Researcher: The target is a YgiT-type zinc finger protein from Bacillaceae, and the chain here may be only one domain of it. The binder is a nanobody, numbered sequentially along the chain.
Target sequence: MDSCPKCQGMLRIGKTFYTFDGNNTEESPIVAFINMPMLCLNAECENYAGEDQSKPRYIVETVKNQVN
Starting binder sequence: QVQLVESGGGLVQAGGSLRLSCAASGRSFSSYIMAWFRQAPGKEREFVAAVSGSGVTIYADSVKGRFTISRDNAKNTVFLQMNSLKPEDTAVYYCAAQRRLGIVDSPEAYDYWGQGTQVTVSS

Predicted starting complex, target first:
């Protein structure tokens, strides 16, 4: 579980989304990722994501996991 | 620069199957991410499935195991095979294309859209 680096509050997972990456070569084949934006929900923190978690004004980090 | 035309929609009983086709015009079809989205009345456009130019696929959880996206780059065509259809699958289905390798399941990432084909699943 990741903590906000500014306020130490527990981060929440925002709206996930998919991406493709790579360039279709043997060294860099096309792969698919699920992306998990990690949000700070402490309204007093400078890293605060805002009230609409689906459209955050700040994302602490985005965690990627390959899904193919 | 790219035109997309869907076909194959219709009325089908629950548990049935349909195959949607999307014909693309224009150059460089193989370089596009192709996707299907759907929109039921009163709902926002929802991601269904996408396929990269090289054939890597992504599916929404709600259709995984039931729907198959595929493409034929020689014929500039993308398909959606829909099996085990449920009334919840009732929607207008849209074919879409993007080149920029943006977010796969976000409608805002797609530059070109078809006019849609209606799929109605009766119970």
């Amino acid at each position: 579980m990741d903590s906000c680096p500014k306020c130490q509050g527990m981060l929440r997972i925002g709206k996930t989304f998919y991406t493709f990456d790579g360039n279709n070569t043997e060294e860099s084949p096309i792969v698919a990722f699920i992306n998990m934006p990690m949000l700070c929900l402490n309204a007093e923190c400078e890293n605060y994501a805002g009230e609409d978690q689906s459209k955050p004004r700040y994302i602490v980090e985005t965690v990627k996991n390959q899904v193919n | 620069q790219v035109q997309l035309v869907e076909s194959g929609g219709g009325l089908v009983q629950a548990g049935g199957s349909l195959r949607l086709s999307c014909a693309a015009s224009g150059r460089s079809f193989s370089s596009y991410i192709m996707a299907w989205f759907r929109q039921a009345p009163g709902k926002e456009r929802e991601f269904v499935a996408a396929v990269s130019g090289s054939g890597v696929t992504i599916y929404a959880d709600s259709v995984k195991g039931r729907f198959t996206i595929s493409r034929d780059n020689a014929k500039n065509t993308v398909f959606l095979q829909m099996n085990s259809l449920k009334p919840e699958d009732t929607a207008v289905y849209y074919c879409a294309a993007q080149r920029r390798l943006g977010i796969v399941d976000s409608p805002e990432a797609y530059d070109y859209w078809g006019q849609g084909t209606q799929v109605t699943v009766s119970s």
All structures and binding outcomes we discuss are computed, not measured. Where does the binder sit?

Modeller: In the model, it sits mainly along a target strand running through Phe17, Tyr18, Thr19 and Phe20, with Ile30 and Ala32 close by. This is a largely greasy, aromatic surface. From the binder, Ile33 in CDR1 and Ser52, Val56 and Ile58 in CDR2 gather around Phe20. In CDR3, Ile103 meets Phe17, Val104 pairs backbone to backbone with Tyr18, and the Asp105 side chain hydrogen-bonds to Tyr18's backbone.

Researcher: Take that last residue. If we try D105T in CDR3, what outcome for binding do you anticipate?

Modeller: A decline, by prediction, so Asp105 stays. Asp105 lies against Phe17 and Tyr18 as well as making its hydrogen bond. The model finds no dependable placement for Thr105. Threonine is uncharged but can still hydrogen-bond, so the contacts alone don't explain the loss.

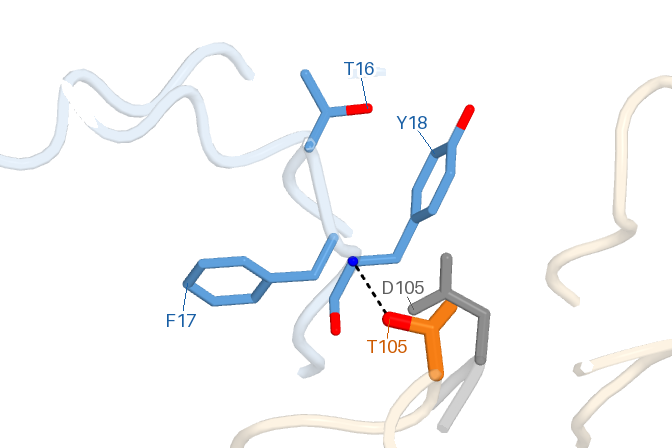
D105T in the binder, with the old side chain in gray, the new one in orange and target residues Thr16, Phe17 and Tyr18 in blue. Only one of the repeated predictions is pictured each time, with dashes for its possible hydrogen bonds; the discussion ignores those that don't recur across predictions.

Researcher: Now two CDR3 substitutions together, I103L and D105Y. How would you characterise the binding outcome?

Modeller: Impaired, according to the prediction, and the working design is unchanged. Ile103 rests on Phe17, while Asp105 touches Phe17 and hydrogen-bonds to Tyr18's backbone. Neither replacement is placed reliably. Tyrosine is much bulkier than aspartate and carries no charge, which may disturb this spot, but the pair can't be separated.

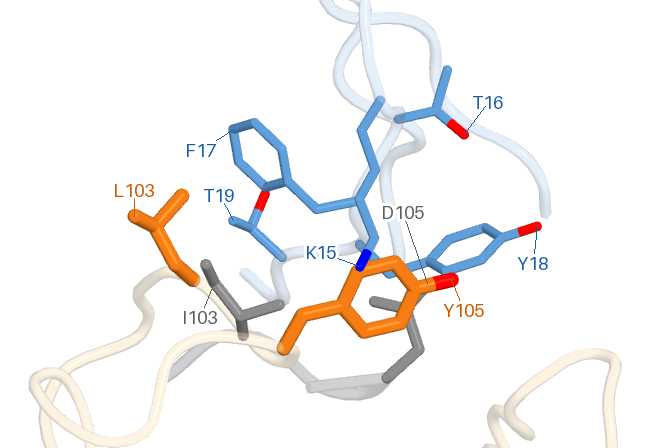
I103L and D105Y in the binder, with target residues Phe17, Tyr18 and Thr19.

Researcher: Between those two positions is Val104. Rank V104T against the working design: which binds the target more strongly?

Modeller: The working design is the predicted stronger binder, so Val104 remains. Its side chain lies over Tyr18, Thr19 and Phe20, while its backbone pairs with Tyr18's. Thr104 has no trustworthy modelled position. Threonine is close to valine in size but brings a polar hydroxyl, so the likely cost is a poorer match to a greasy surface.

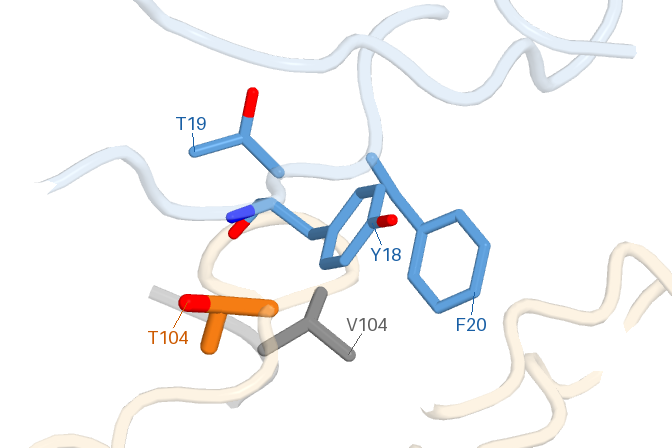
V104T laid onto the earlier design's pose, with target residues Tyr18, Thr19 and Phe20.

Researcher: Consider S52K in CDR2 combined with D105T in CDR3. Would that be a step backward for this binder?

Modeller: Yes, predicted binding worsens, and neither substitution is kept. Ser52 is a small residue against Phe20, and Asp105 makes the contacts already described. Both new side chains are left without a settled position. A long, charged lysine seems a poor companion for Phe20, but D105T is also predicted to lose on its own, so the blame can't be assigned to Lys52.

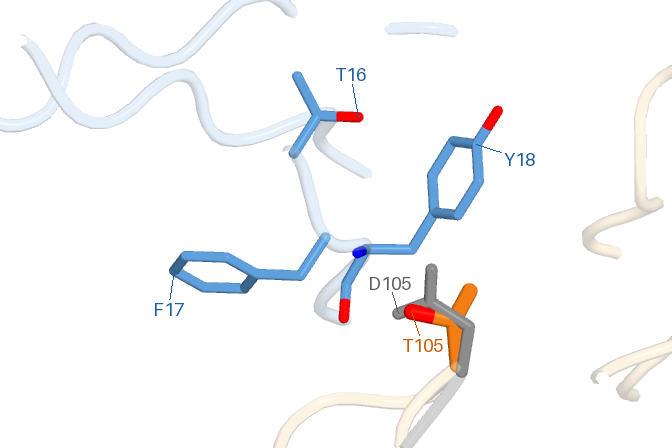
D105T from the S52K and D105T variant, laid onto the earlier design's pose, with target residues Thr16, Phe17 and Tyr18.

Researcher: What about I58V, also in CDR2? Is that variant an improvement over the working design for binding the target?

Modeller: Yes, a predicted improvement, and Val58 enters the working design. Ile58 touches Tyr18, Phe20 and Ala32; the shorter Val58 keeps the two aromatics and gives up Ala32. Around it, Phe47 now reaches Tyr18, the backbone of Tyr59 hydrogen-bonds to Tyr18, and Lys64 forms another hydrogen bond with Tyr18. Val104 loses its contact with Thr19. Plausibly, the smaller side chain lets the neighbouring residues come closer.

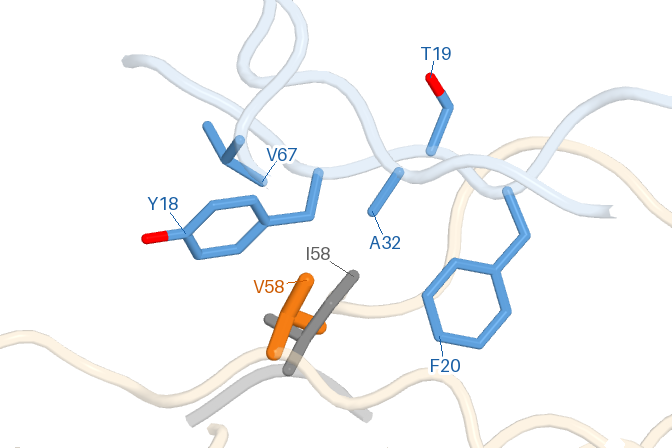
I58V in the binder, with target residues Tyr18, Phe20 and Ala32.

Researcher: Next, S31E in CDR1 together with L101M in CDR3. May I ask whether that pair is bad news for the binding of the binder?

Modeller: No, it's good news in the prediction, and both substitutions are carried forward. Residue 31 has no lasting target contact as either serine or glutamate. Residue 101 lies against Phe20 and Ile30 as either leucine or methionine. Methionine is the more flexible of the two and may fit that greasy pocket better, but the listed contacts don't account for the gain, and the two changes were not tested apart.

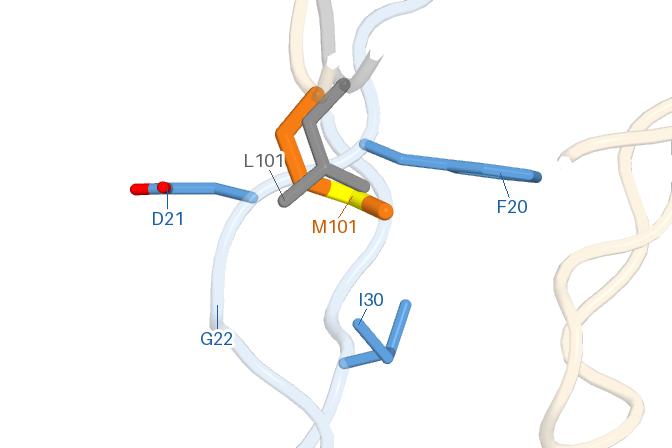
L101M in the binder, with target residues Phe20 and Ile30.

Researcher: With Met101 now in place, if we try M101V and D105I together in CDR3, what outcome do you anticipate?

Modeller: A large predicted decline, so Met101 and Asp105 stay. Met101 covers Phe20 and Ile30, and Asp105 hydrogen-bonds to Tyr18's backbone. Neither new residue is modelled with any certainty. Valine is shorter than methionine, and an isoleucine side chain cannot hydrogen-bond at all. Either could contribute, and the pair doesn't say which matters more.

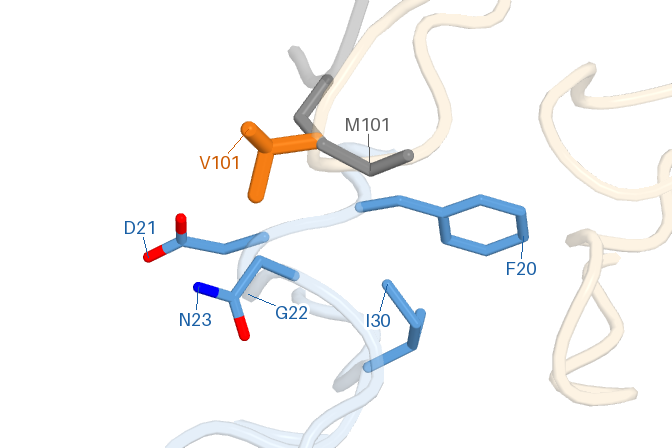
M101V from the M101V and D105I variant, laid onto the earlier design's pose, with target residues Phe20 and Ile30.

Researcher: Let me return to D105T, this time with G53P in CDR2. How would you characterise the binding outcome?

Modeller: Improved, in the model's view, and Pro53 and Thr105 both join the working design. Gly53 has no steady target contact, whereas Pro53 rests on Ile30. Thr105 keeps everything Asp105 had: Phe17, Tyr18 and the side-chain hydrogen bond to Tyr18's backbone. Val56 lets go of Phe20. The added greasy surface of proline may help. D105T was predicted to hurt in the starting design, so its value seems to depend on its surroundings, and its share of this gain is unknown.

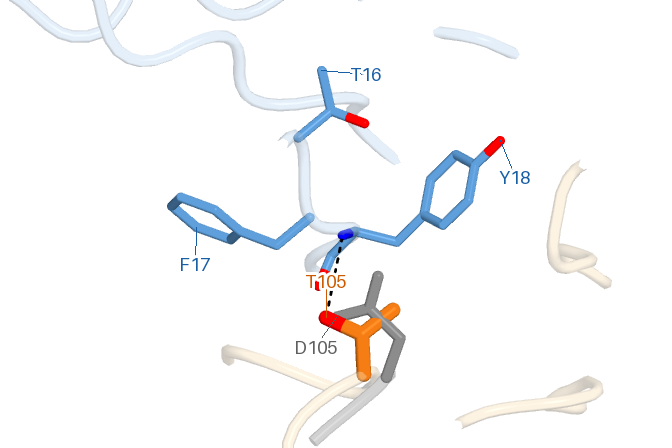
D105T from the G53P and D105T variant, with target residues Phe17 and Tyr18.

Researcher: Rank I33T, in CDR1, against the working design: which binds the target more strongly?

Modeller: The working design, by a wide predicted margin, so Ile33 stays. Ile33 lies directly on Phe20, and the model has no convincing position for Thr33. Threonine is smaller and more polar, so it probably gives Phe20 a weaker greasy contact. This is a single substitution, so the predicted loss belongs to it alone.

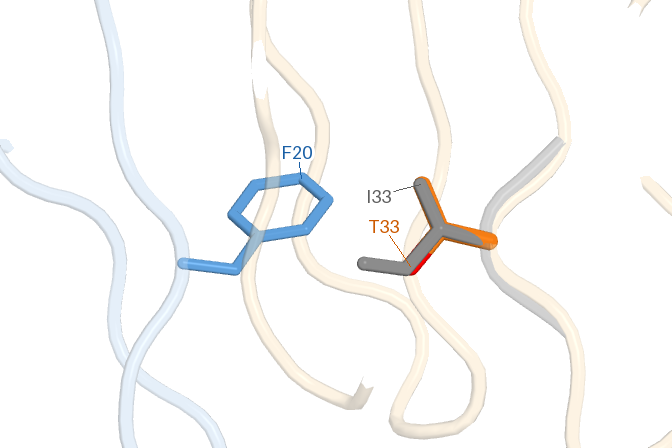
I33T laid onto the earlier design's pose, with target residue Phe20.

Researcher: Then an aromatic at the same position: I33Y, paired with I103T in CDR3. Would that be a step backward?

Modeller: Yes, and a large one by prediction; both isoleucines are retained. Tyr33 does touch Phe20 and also reaches Ile30. Thr103, however, loses Phe17 and only grazes Tyr18 and Thr19. Met101 moves off Phe20 and Ile30 towards Asp21 and Gly22, Thr105 loses its hydrogen bond, and Val56 regains Phe20. The larger Tyr33 may be crowding Met101 out, though I103T could share the blame.

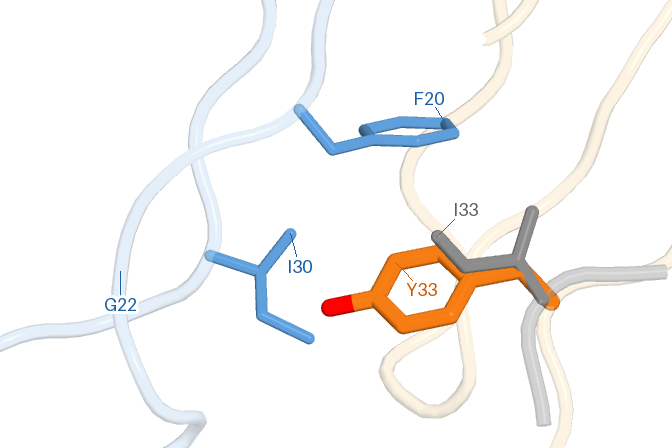
I33Y from the I33Y and I103T variant, with target residues Phe20, Gly22 and Ile30.

Researcher: Is the variant with S52M and Y59V, both in CDR2, an improvement over the working design?

Modeller: No, it's a big step backward in the prediction, and neither substitution is adopted. Ser52 now touches Ile30 as well as Phe20, and Tyr59 hydrogen-bonds to Tyr18 through its backbone. Neither Met52 nor Val59 has a reliable modelled position. Methionine is far larger than serine and may not fit, but the contribution of Y59V can't be separated out.

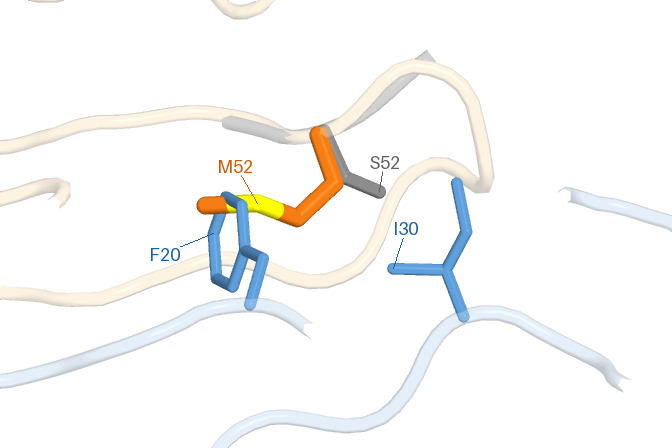
S52M from the S52M and Y59V variant, laid onto the earlier design's pose, with target residues Phe20 and Ile30.

Researcher: In CDR3, I'd ask about M101L with T105D, which puts back both residues from the starting design. Is that bad news for binding?

Modeller: Yes, predicted binding is weaker, so Met101 and Thr105 stay. Yet Leu101 still covers Phe20 and Ile30, and Asp105 keeps Phe17, Tyr18 and the hydrogen bond. Elsewhere, Val56 gains Phe20 while Tyr59 loses its backbone hydrogen bond to Tyr18. That loss may matter, but the contacts at the two changed positions don't explain the result.

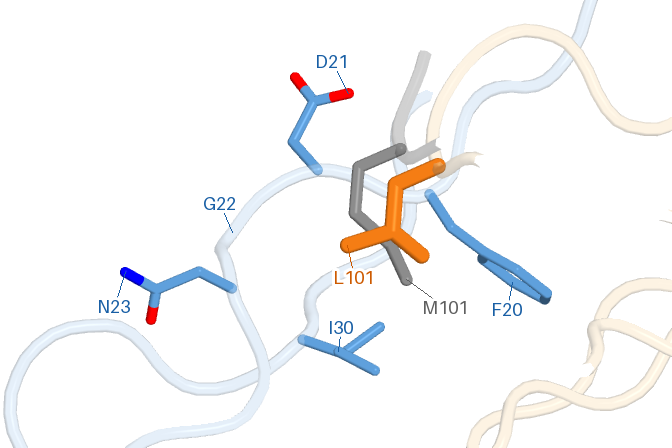
M101L from the M101L and T105D variant, with target residues Phe20 and Ile30.

Researcher: Back to CDR2 for a single change. If we try S52Y, what outcome for binding do you anticipate?

Modeller: A steep decline, by prediction, and Ser52 stays. It sits against Phe20 and Ile30, and Tyr52 finds no secure place there. Tyrosine could in principle suit an aromatic neighbour, so the likelier problem is its bulk where a small serine fits. Here no second substitution clouds the reading.

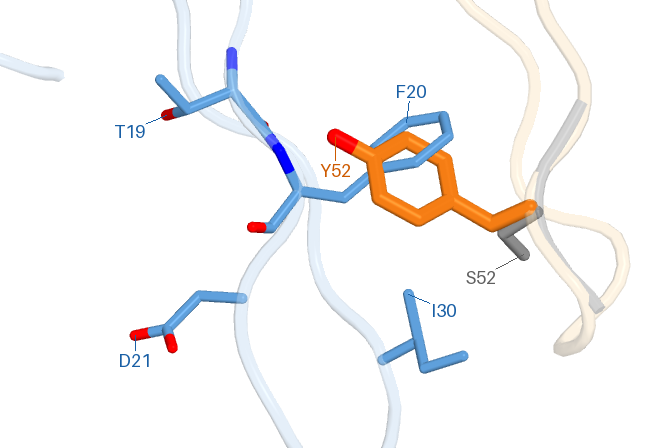
S52Y laid onto the earlier design's pose, with target residues Phe20 and Ile30.

Researcher: Characterise the outcome of V56W and V58M, two larger greasy residues in CDR2.

Modeller: Severely impaired binding is predicted, and both valines remain. Val56 touches Ile30 and Asn68, and Val58 covers Tyr18 and Phe20. The model can't place either replacement with assurance. Both are greasy, so polarity is not the obvious problem; excess size is the likelier one, though it could arise at either position.

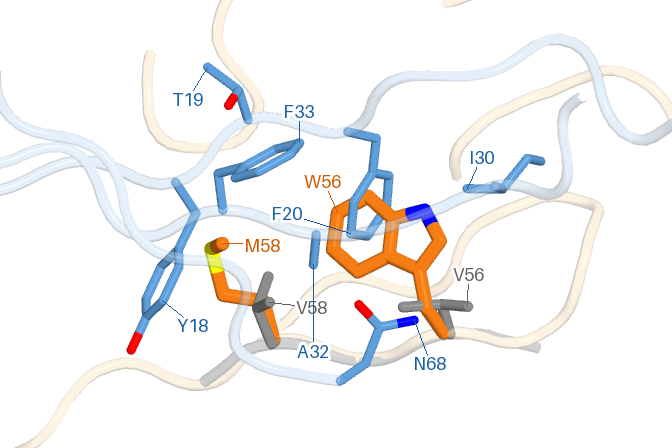
V56W and V58M laid onto the earlier design's pose, with target residues Tyr18, Phe20, Ile30 and Asn68.

Researcher: Rank P53M with T105D against the working design: which is the stronger binder?

Modeller: Neither; the prediction has them about equal, so the working design keeps Pro53 and Thr105. Met53 touches Ile30 just as Pro53 does, and Asp105 reproduces Thr105's contacts with Phe17 and Tyr18, including the hydrogen bond. Similar contacts fit a similar outcome, though two small opposing effects could also cancel.

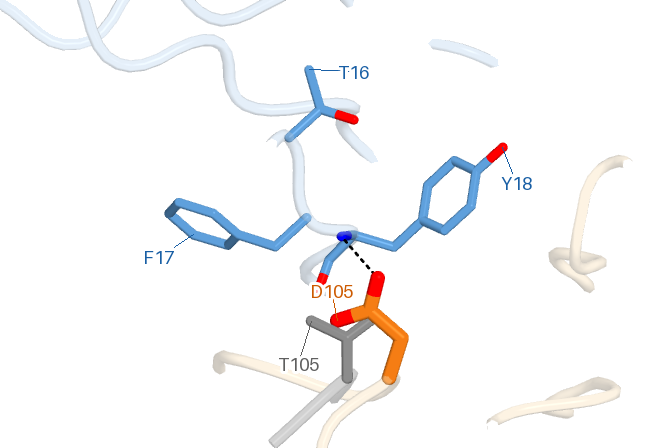
T105D from the P53M and T105D variant, with target residues Phe17 and Tyr18.

Researcher: And A50M in CDR2 with G102F in CDR3: would that be a step backward?

Modeller: Yes, predicted binding falls sharply, and neither substitution is taken up. Ala50 is a small residue against Phe20, and Gly102 pairs backbone to backbone with Phe20. Both replacements lack a believable placement. Each puts a large side chain where there was little or none, so crowding is a reasonable inference, without saying which position suffers more.

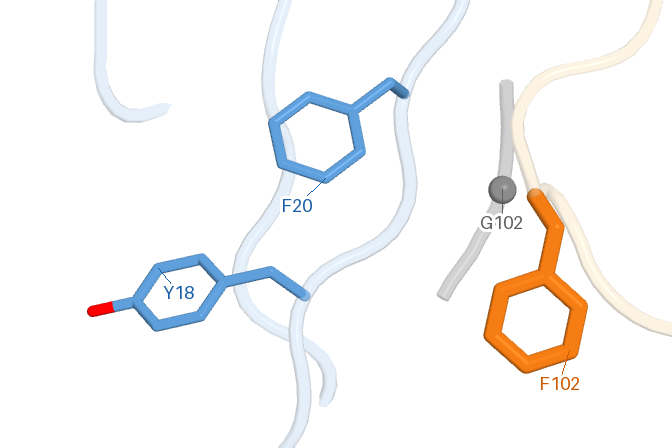
G102F from the A50M and G102F variant, with target residues Tyr18 and Phe20.

Researcher: So which design stands as the overall best?

Modeller: The one carrying S31E, G53P, I58V, L101M and D105T. It is predicted to bind far better than the starting design, although its modelled interface earns only moderate confidence.
Final binder sequence: QVQLVESGGGLVQAGGSLRLSCAASGRSFSEYIMAWFRQAPGKEREFVAAVSPSGVTVYADSVKGRFTISRDNAKNTVFLQMNSLKPEDTAVYYCAAQRRMGIVTSPEAYDYWGQGTQVTVSS

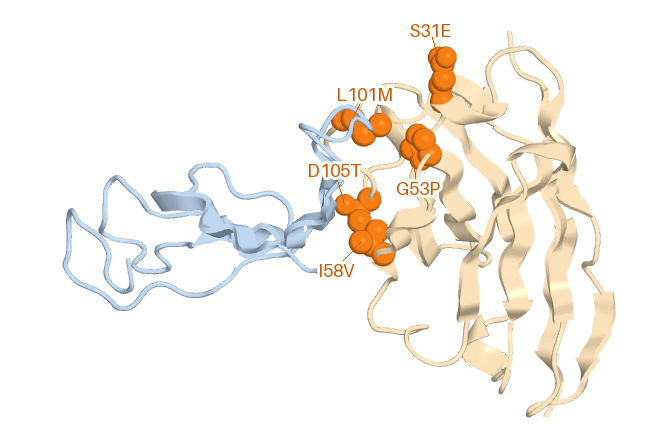
The whole final complex, with the target in pale blue, the binder in pale orange and the side chains that differ from the start as orange spheres.

Researcher: What does this target want from a binder?

Modeller: The predictions favor a snug, mostly greasy surface around Phe20 and Tyr18. Ile33 should stay: threonine alone is predicted to be very costly, and tyrosine fared badly alongside I103T. Position 52 should stay small, since tyrosine alone is predicted to be very harmful. Ala50 and Gly102 probably need to be small too, but they were enlarged only together.

Researcher: And the other positions?

Modeller: At 58, valine is favored over isoleucine. Val56 is best left alone, as its only test came with V58M. At 104, greasy valine is favored over threonine. Methionine at 101 looks good against Phe20 and Ile30, though it was never tested alone. Ile103 suits Phe17, with its replacements seen only in pairs. At 53, proline or methionine can touch Ile30.

Position 105 favors a compact side chain that can hydrogen-bond to Tyr18's backbone. Aspartate and threonine both can, and the preference between them seems to shift with the rest of the design; tyrosine and isoleucine appeared only in losing pairs. Above all, avoid adding bulk at the small positions facing Phe20, or polarity where Ile33 and Val104 meet the strand.